Substitutions in a minibinder against a Haladaptatus protein

The target was a halobacterial output domain-containing protein from Haladaptatus, possibly just one domain of it.

Target sequence: MNNQSNMGKSERAICQFEGNDRPSETVLEAVATVEETEPWNLQPPLYGSLDPDALDSLLMSETPPEQVAFAYLGHDVTVGCDGHVIVE

Starting binder, 72 residues: SLAELAEFLREFLKLIPHAEEPNQTVTLRQRDGTTYELTARGGEVVEVTLRIRDPRGRVREETWLYRRRPPQ

A model of the two together, with the target as the first chain:
Amino acid sequence: MNNQSNMGKSERAICQFEGNDRPSETVLEAVATVEETEPWNLQPPLYGSLDPDALDSLLMSETPPEQVAFAYLGHDVTVGCDGHVIVE
Amino acid sequence: SLAELAEFLREFLKLIPHAEEPNQTVTLRQRDGTTYELTARGGEVVEVTLRIRDPRGRVREETWLYRRRPPQ
């Protein structure tokens, strides 16, 4: 059994956004945590993988999906309408 | 209905990045367990595959092409 994911927190990040926060910003925070860098150092920008304004609009709508998942910088990113962002 | 699906897809398609990116797959999961998986690839002409899995596991798949042209 291989269960090295999440055991040390250095392999995944979980971040949360609230009503005033943009989900796309929280995605950048979570990815930056895994990359051990600052969000503004991430290259290439998120826009090249997924439209961040569209992501925000979708998740901040009156009837958001339960989850949105996509790849960014080689990571699997999952964003929940409950405010959680998981990067692995 | 097809009209409701078309509206949903229009918003979903906005998530697709600009041309010249590698293939991208975006998955949406609804509260009832239905998943929508959108795979887009290509450049000036984008091939989009939408795969819909309902809560009972039945799958529908549609593929179409459209031109997505950024300003020059």

The target's site combined a largely helical stretch, Y47 to L58, with a loop and strand, T63 to A71. The binder's first strand paired with that strand through backbone hydrogen bonds, from T27 to target A69 and from R29 to target E66 and Q67. Binder V26 rested on target L50, and binder L28 on target L58, P65 and V68. From the binder's helix, L15 lay against target L50, A54 and L55 and made a backbone hydrogen bond with D51. Binding was never measured; all structures and outcomes here were computed.

Candidate 1. With E21T, T27Q and L28F, the binder was predicted to bind less avidly than the starting design. Binder Q27 kept the backbone bond to target A69, and F28 met the same three target residues as the leucine had, while T21 gave up a faint touch on target G48. Such similar contacts did not explain the decline.

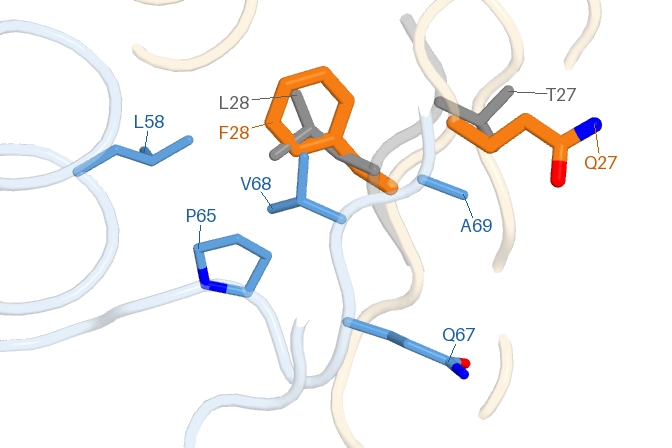
L28F and T27Q near target L58, P65, V68 and A69, with old side chains gray, new ones orange and target residues blue. Only one of the repeated predictions is pictured each time, with dashes for its possible hydrogen bonds; the text counts only contacts that most of the models share.

Candidate 2. The binder with Q24N and T27I roughly matched the running best in predicted binding. The shorter N24 kept a hydrogen bond to the backbone of target S49 and leaned against that residue, but lost the bond to target A71. Binder I27 preserved the strand pairing, and Q30 gained contact with target P65. Gains and losses may have cancelled, and the starting design stayed.

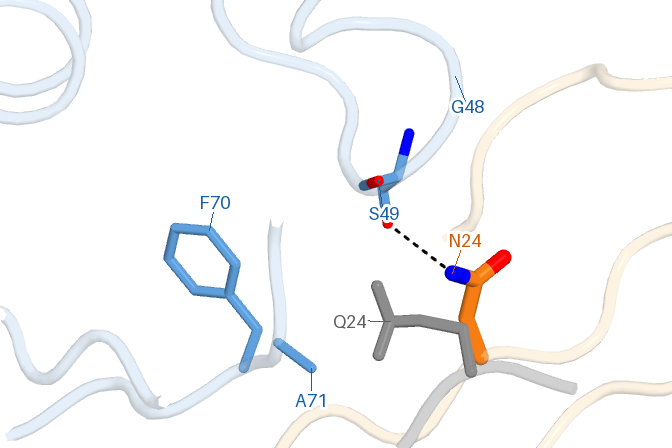
Q24N beside target G48, S49, F70 and A71.

Candidate 3. From what the model said, A3E, N23D and Q24V likely enhanced binding. Binder positions 3 and 23 had no stable target contact before or after. V24 surrendered glutamine's hydrogen bonds to target S49 and A71 and only grazed S49, while binder P17 gained contact with target L50. Valine's preference for strands may have helped, but no substitution was isolated. All three were carried forward in the new running best.

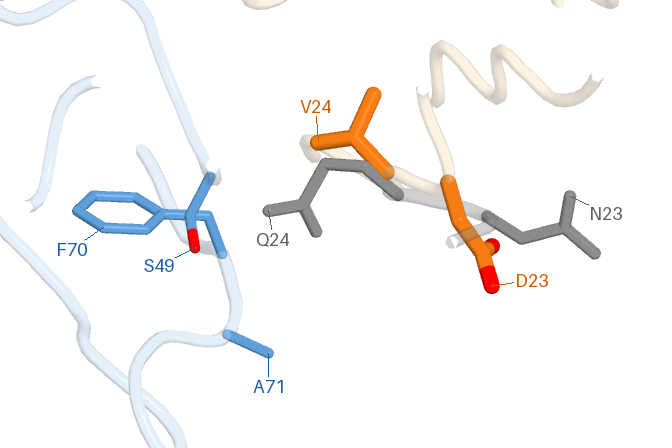
Q24V and N23D beside target S49, F70 and A71.

Candidate 4. L15Y, T27M and R29Q appeared to impair predicted binding severely. The binder shifted, and Y15 lay against target Y47, abandoning L50, A54, L55 and the D51 bond. The strand's backbone bonds survived, but binder P17 left target S49 and L50. New contacts from binder F8, F12 and R31 did not compensate. Tyrosine may have fitted poorly where leucine had sat.

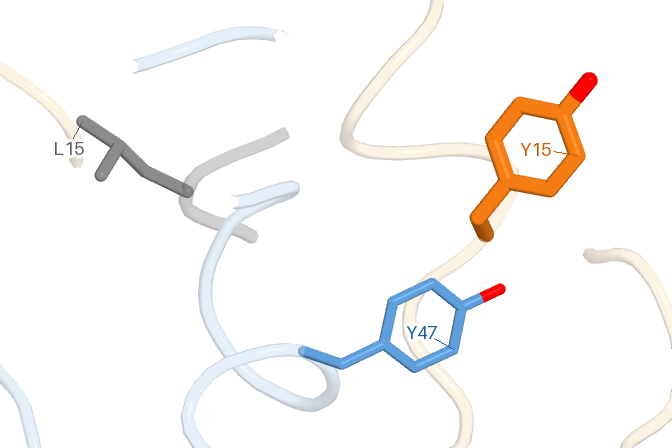
L15Y near target Y47, with the old binder laid onto the new pose.

Candidate 5. I'd call K14M with V26S a heavy loser for predicted binding. Binder K14 had only brushed target D51 and A54, whereas V26 had rested on target L50. The model could not place the new binder reliably, so its contacts were unknown. A small polar serine would plausibly be a poor partner for the target's leucine.

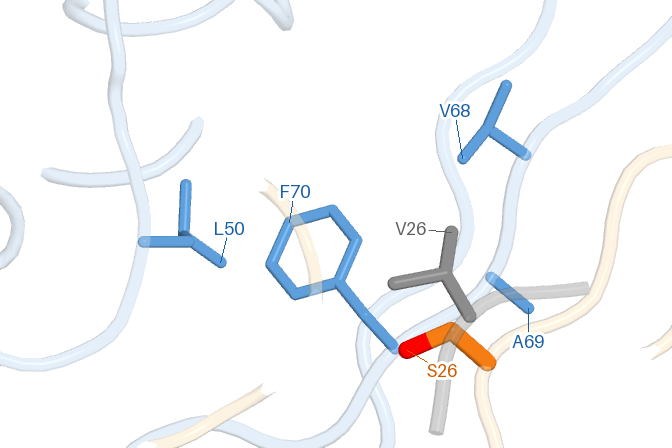
V26S with target L50, V68, A69 and F70.

Candidate 6. With I16V, P17R and R31Q, the binder was expected to bind far less avidly. R17 traded proline's packing against target G48, S49 and L50 for a salt bridge with D51, which binder V16 no longer brushed. Binder Q31, H18 and E20 engaged target E66, Y47 and G48, respectively. These gains left the large drop unexplained, although losing proline may have loosened the loop.

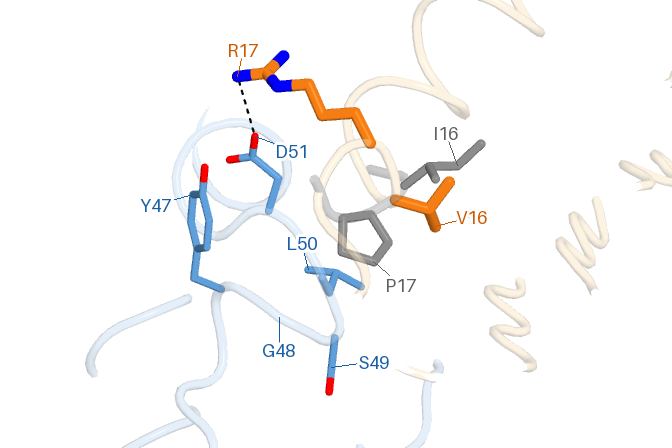
P17R and I16V beside target Y47 through D51.

Candidate 7. The binder with L15F and T27V underperformed the running best in the prediction. V27 kept the backbone bond to target A69. F15 touched target Y47, L50 and D51 but lost A54, L55 and the backbone bond, and binder P17 and V26 both came off target L50. Hydrophobicity alone seemed insufficient at position 15; shape probably mattered too.

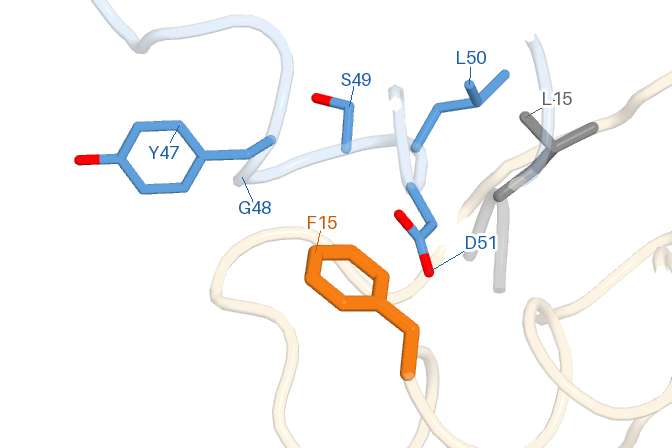
L15F near target Y47 through D51, with the old binder laid onto the new pose.

Candidate 8. According to the model, L15E, P17E and L28V likely diminished binding. In a shifted pose, E15 met only target Y47, E17 had no lasting contact, and the shorter V28 kept target P65 and V68 but missed L58. Binder V26 also left target L50, though S1 and F8 found new contacts. The glutamates were probably ill suited to a nonpolar patch bordered by the target's acidic D51.

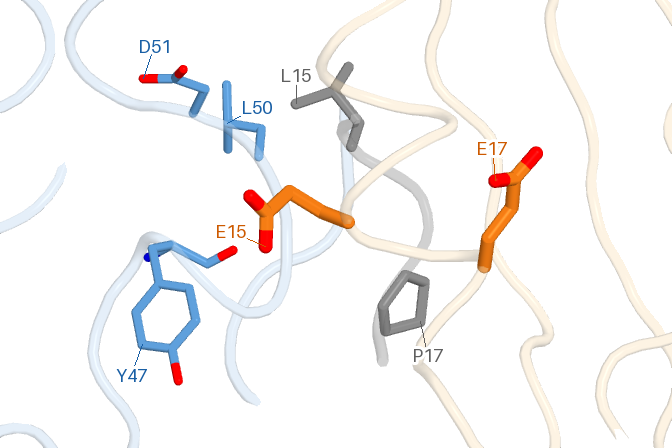
L15E and P17E near target Y47, L50 and D51, with the old binder laid onto the new pose.

Candidate 9. V24P and Q30H appeared to weaken modelled binding greatly. P24 lost a slight touch on target S49, and H30 grazed only target E66, where glutamine had also grazed P64 and P65. These losses were too small to account for the result. Proline lacks a backbone NH and may have distorted the binder's pairing strand.

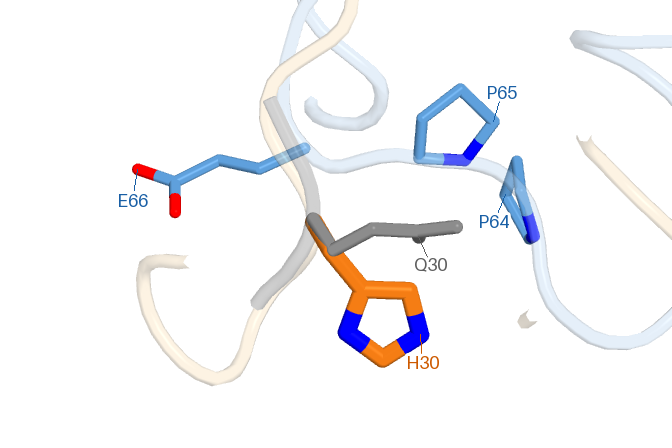
Q30H beside target P64, P65 and E66.

Candidate 10. I'd call the combination of K14Y, R29T and R31F a loser for computed binding. Y14 lost light contact with target D51 and A54, while F31 settled against target E66 and C81. T29 kept the backbone bonds to target E66 and Q67 but lacked arginine's packing against Q67. Intact strand pairing was evidently not enough.

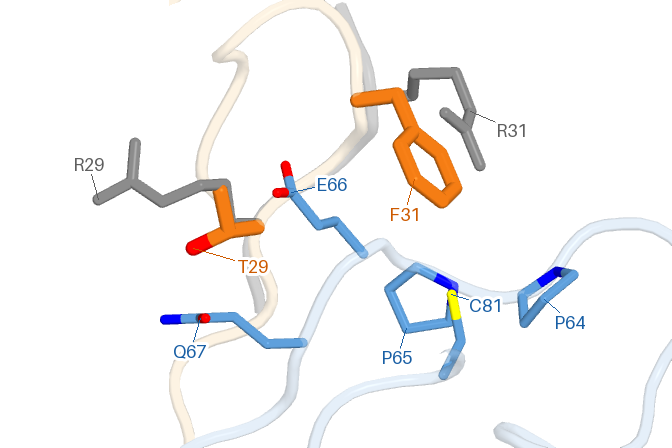
R29T and R31F beside target P64 through Q67 and C81.

Candidate 11. With A19R and V26A, the binder was predicted to hold the target much less avidly. R19 lost only a glancing contact with target G48. A26 no longer reached target L50 and merely skimmed A69 and F70, and binder P17 lost target L50 too. Alanine was probably too small to cover this hydrophobic spot.

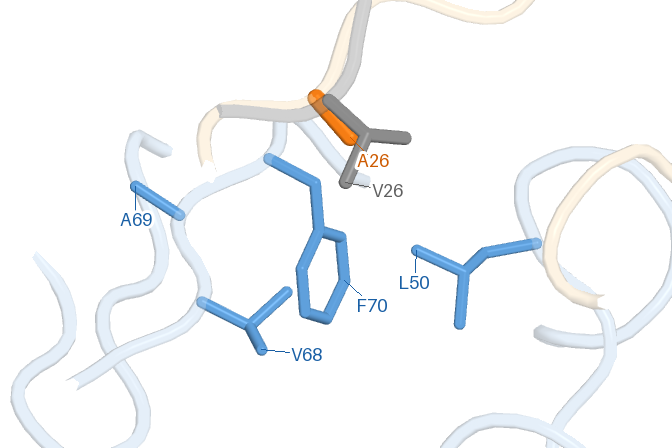
V26A with target L50, V68, A69 and F70.

Candidate 12. The binder with P17E and Q30L fell short of the running best in modelled binding. E17 gave up proline's contacts with target G48, S49 and L50. Binder L30 gained packing against target P65, and E20 a backbone bond to target G48, but these apparently did not repay the loss.

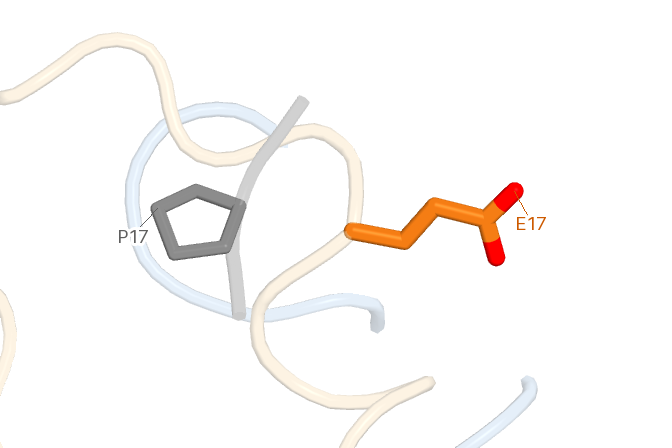
P17E, with the old binder laid onto the new pose and no target residue near enough to draw.

Candidate 13. From what the model said, V26M and R29H likely reduced binding sharply. V26 had covered target L50 and R29 had paired with target E66 and Q67, but the new binder had no trustworthy placement to compare. Serine, alanine and methionine at position 26 had all accompanied large losses, suggesting a need for valine's compact, branched shape, although none was tested alone.

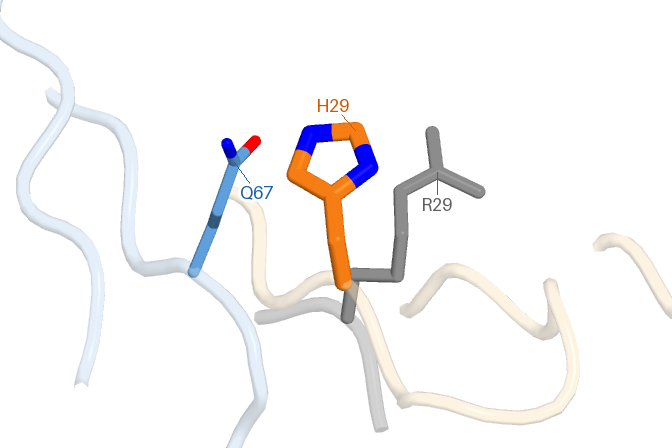
R29H with target Q67.

Candidate 14. L15V and P17N appeared to impair predicted binding. The shorter V15 kept target L50 but lost A54, L55 and the D51 bond. N17 held none of proline's contacts, and binder V26 slipped off target L50. Valine probably lacked the reach of leucine at position 15.

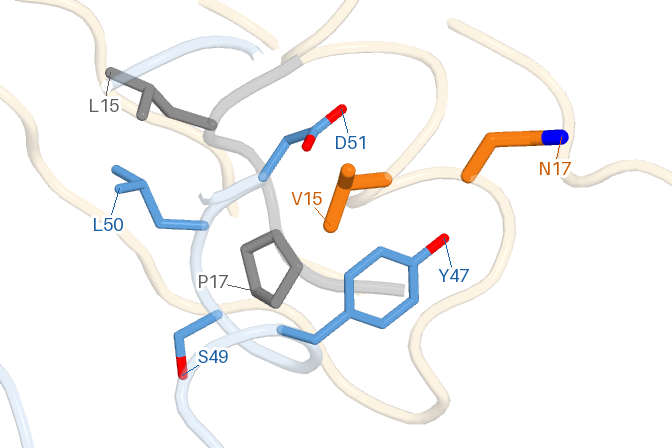
L15V and P17N near target Y47, S49, L50 and D51, with the old binder laid onto the new pose.

Candidate 15. I'd call L28R with T39S a big winner for predicted binding. R28 left the patch of target L58, P65 and V68 and hydrogen-bonded to the backbone of target T63; binder position 39 stayed out of steady contact. The strand slid by two residues, so binder V26 took over that patch and V24 covered target L50 and F70. Binder P17 let go, while H18 engaged target Y47 and A19 met target S49. Arginine, costly to bury, may have driven the slide, though it was not tested alone. Both substitutions were carried forward.

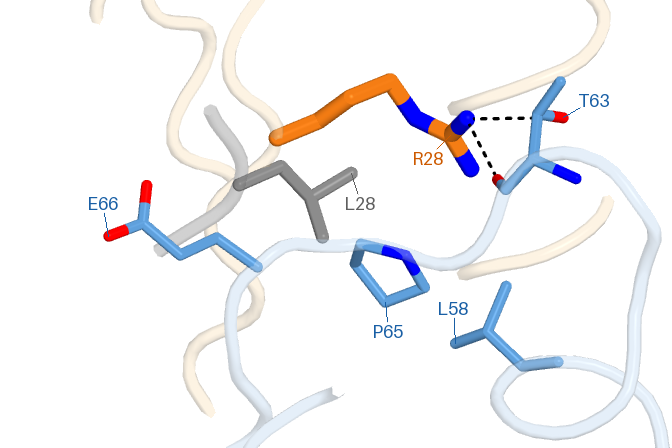
L28R near target L58, T63, P65 and E66, with the old binder laid onto the new pose.

Candidate 16. With L15Y, H18L and D23L, the binder was expected to bind far less avidly than the new running best. Y15 only grazed target A54, L18 lost the hydrogen bond and packing with target Y47, and L23 lost the backbone bond to target A71. Binder A19, E20 and V24 shed contacts too. Tyrosine again seemed a poor fit, and the side chain of L18 could not hydrogen-bond as histidine had.

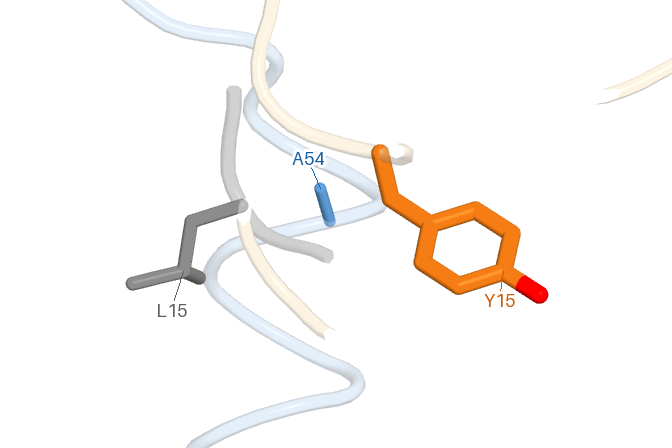
L15Y near target A54, with the old binder laid onto the new pose.

The overall best was candidate 15, carrying A3E, N23D, Q24V, L28R and T39S. Its interface was confidently modelled, and its predicted binding was far better than that of the starting design.

Final sequence: SLEELAEFLREFLKLIPHAEEPDVTVTRRQRDGTTYELSARGGEVVEVTLRIRDPRGRVREETWLYRRRPPQ

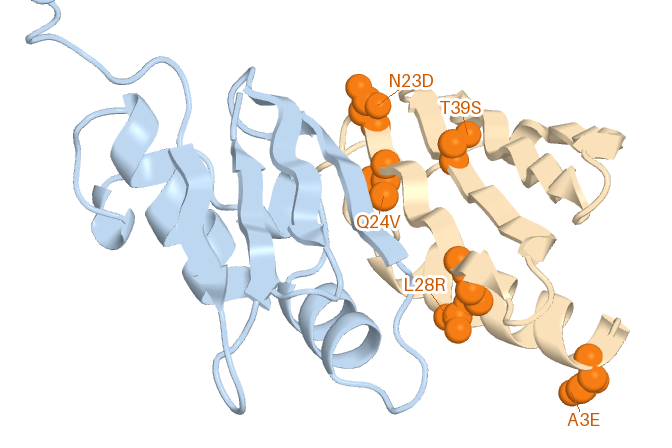
The final complex, with the target pale blue, the binder pale orange and side chains that differ from the start as orange spheres.

The predictions favored a binder that paired with the target's strand and covered the neighboring hydrophobic surface. In the best design, binder D23, T25 and T27 made backbone bonds to target A71, A69 and E66/Q67, respectively. Between them, branched nonpolar side chains supplied the packing: V24 against target L50 and F70, and V26 against target L58, P65 and V68. Long basic side chains suited the strand's end, where binder R28 bonded to target T63 and R29 formed a salt bridge with target E66.

On the helical side, the predictions favored leucine at binder position 15, against target L50, A54 and L55. The following binder loop offered a hydrogen-bonding ring, H18, to target Y47, a small A19 to target S49, and the backbone of E20 to target G48. The predictions disfavored aromatic, acidic or shorter residues at binder position 15, proline at 24, and small or long flexible residues at 26. Replacing binder P17 or R29 also accompanied losses, though both were tried only before the strand slid. Because every candidate combined substitutions, these preferences for individual positions remained inferences.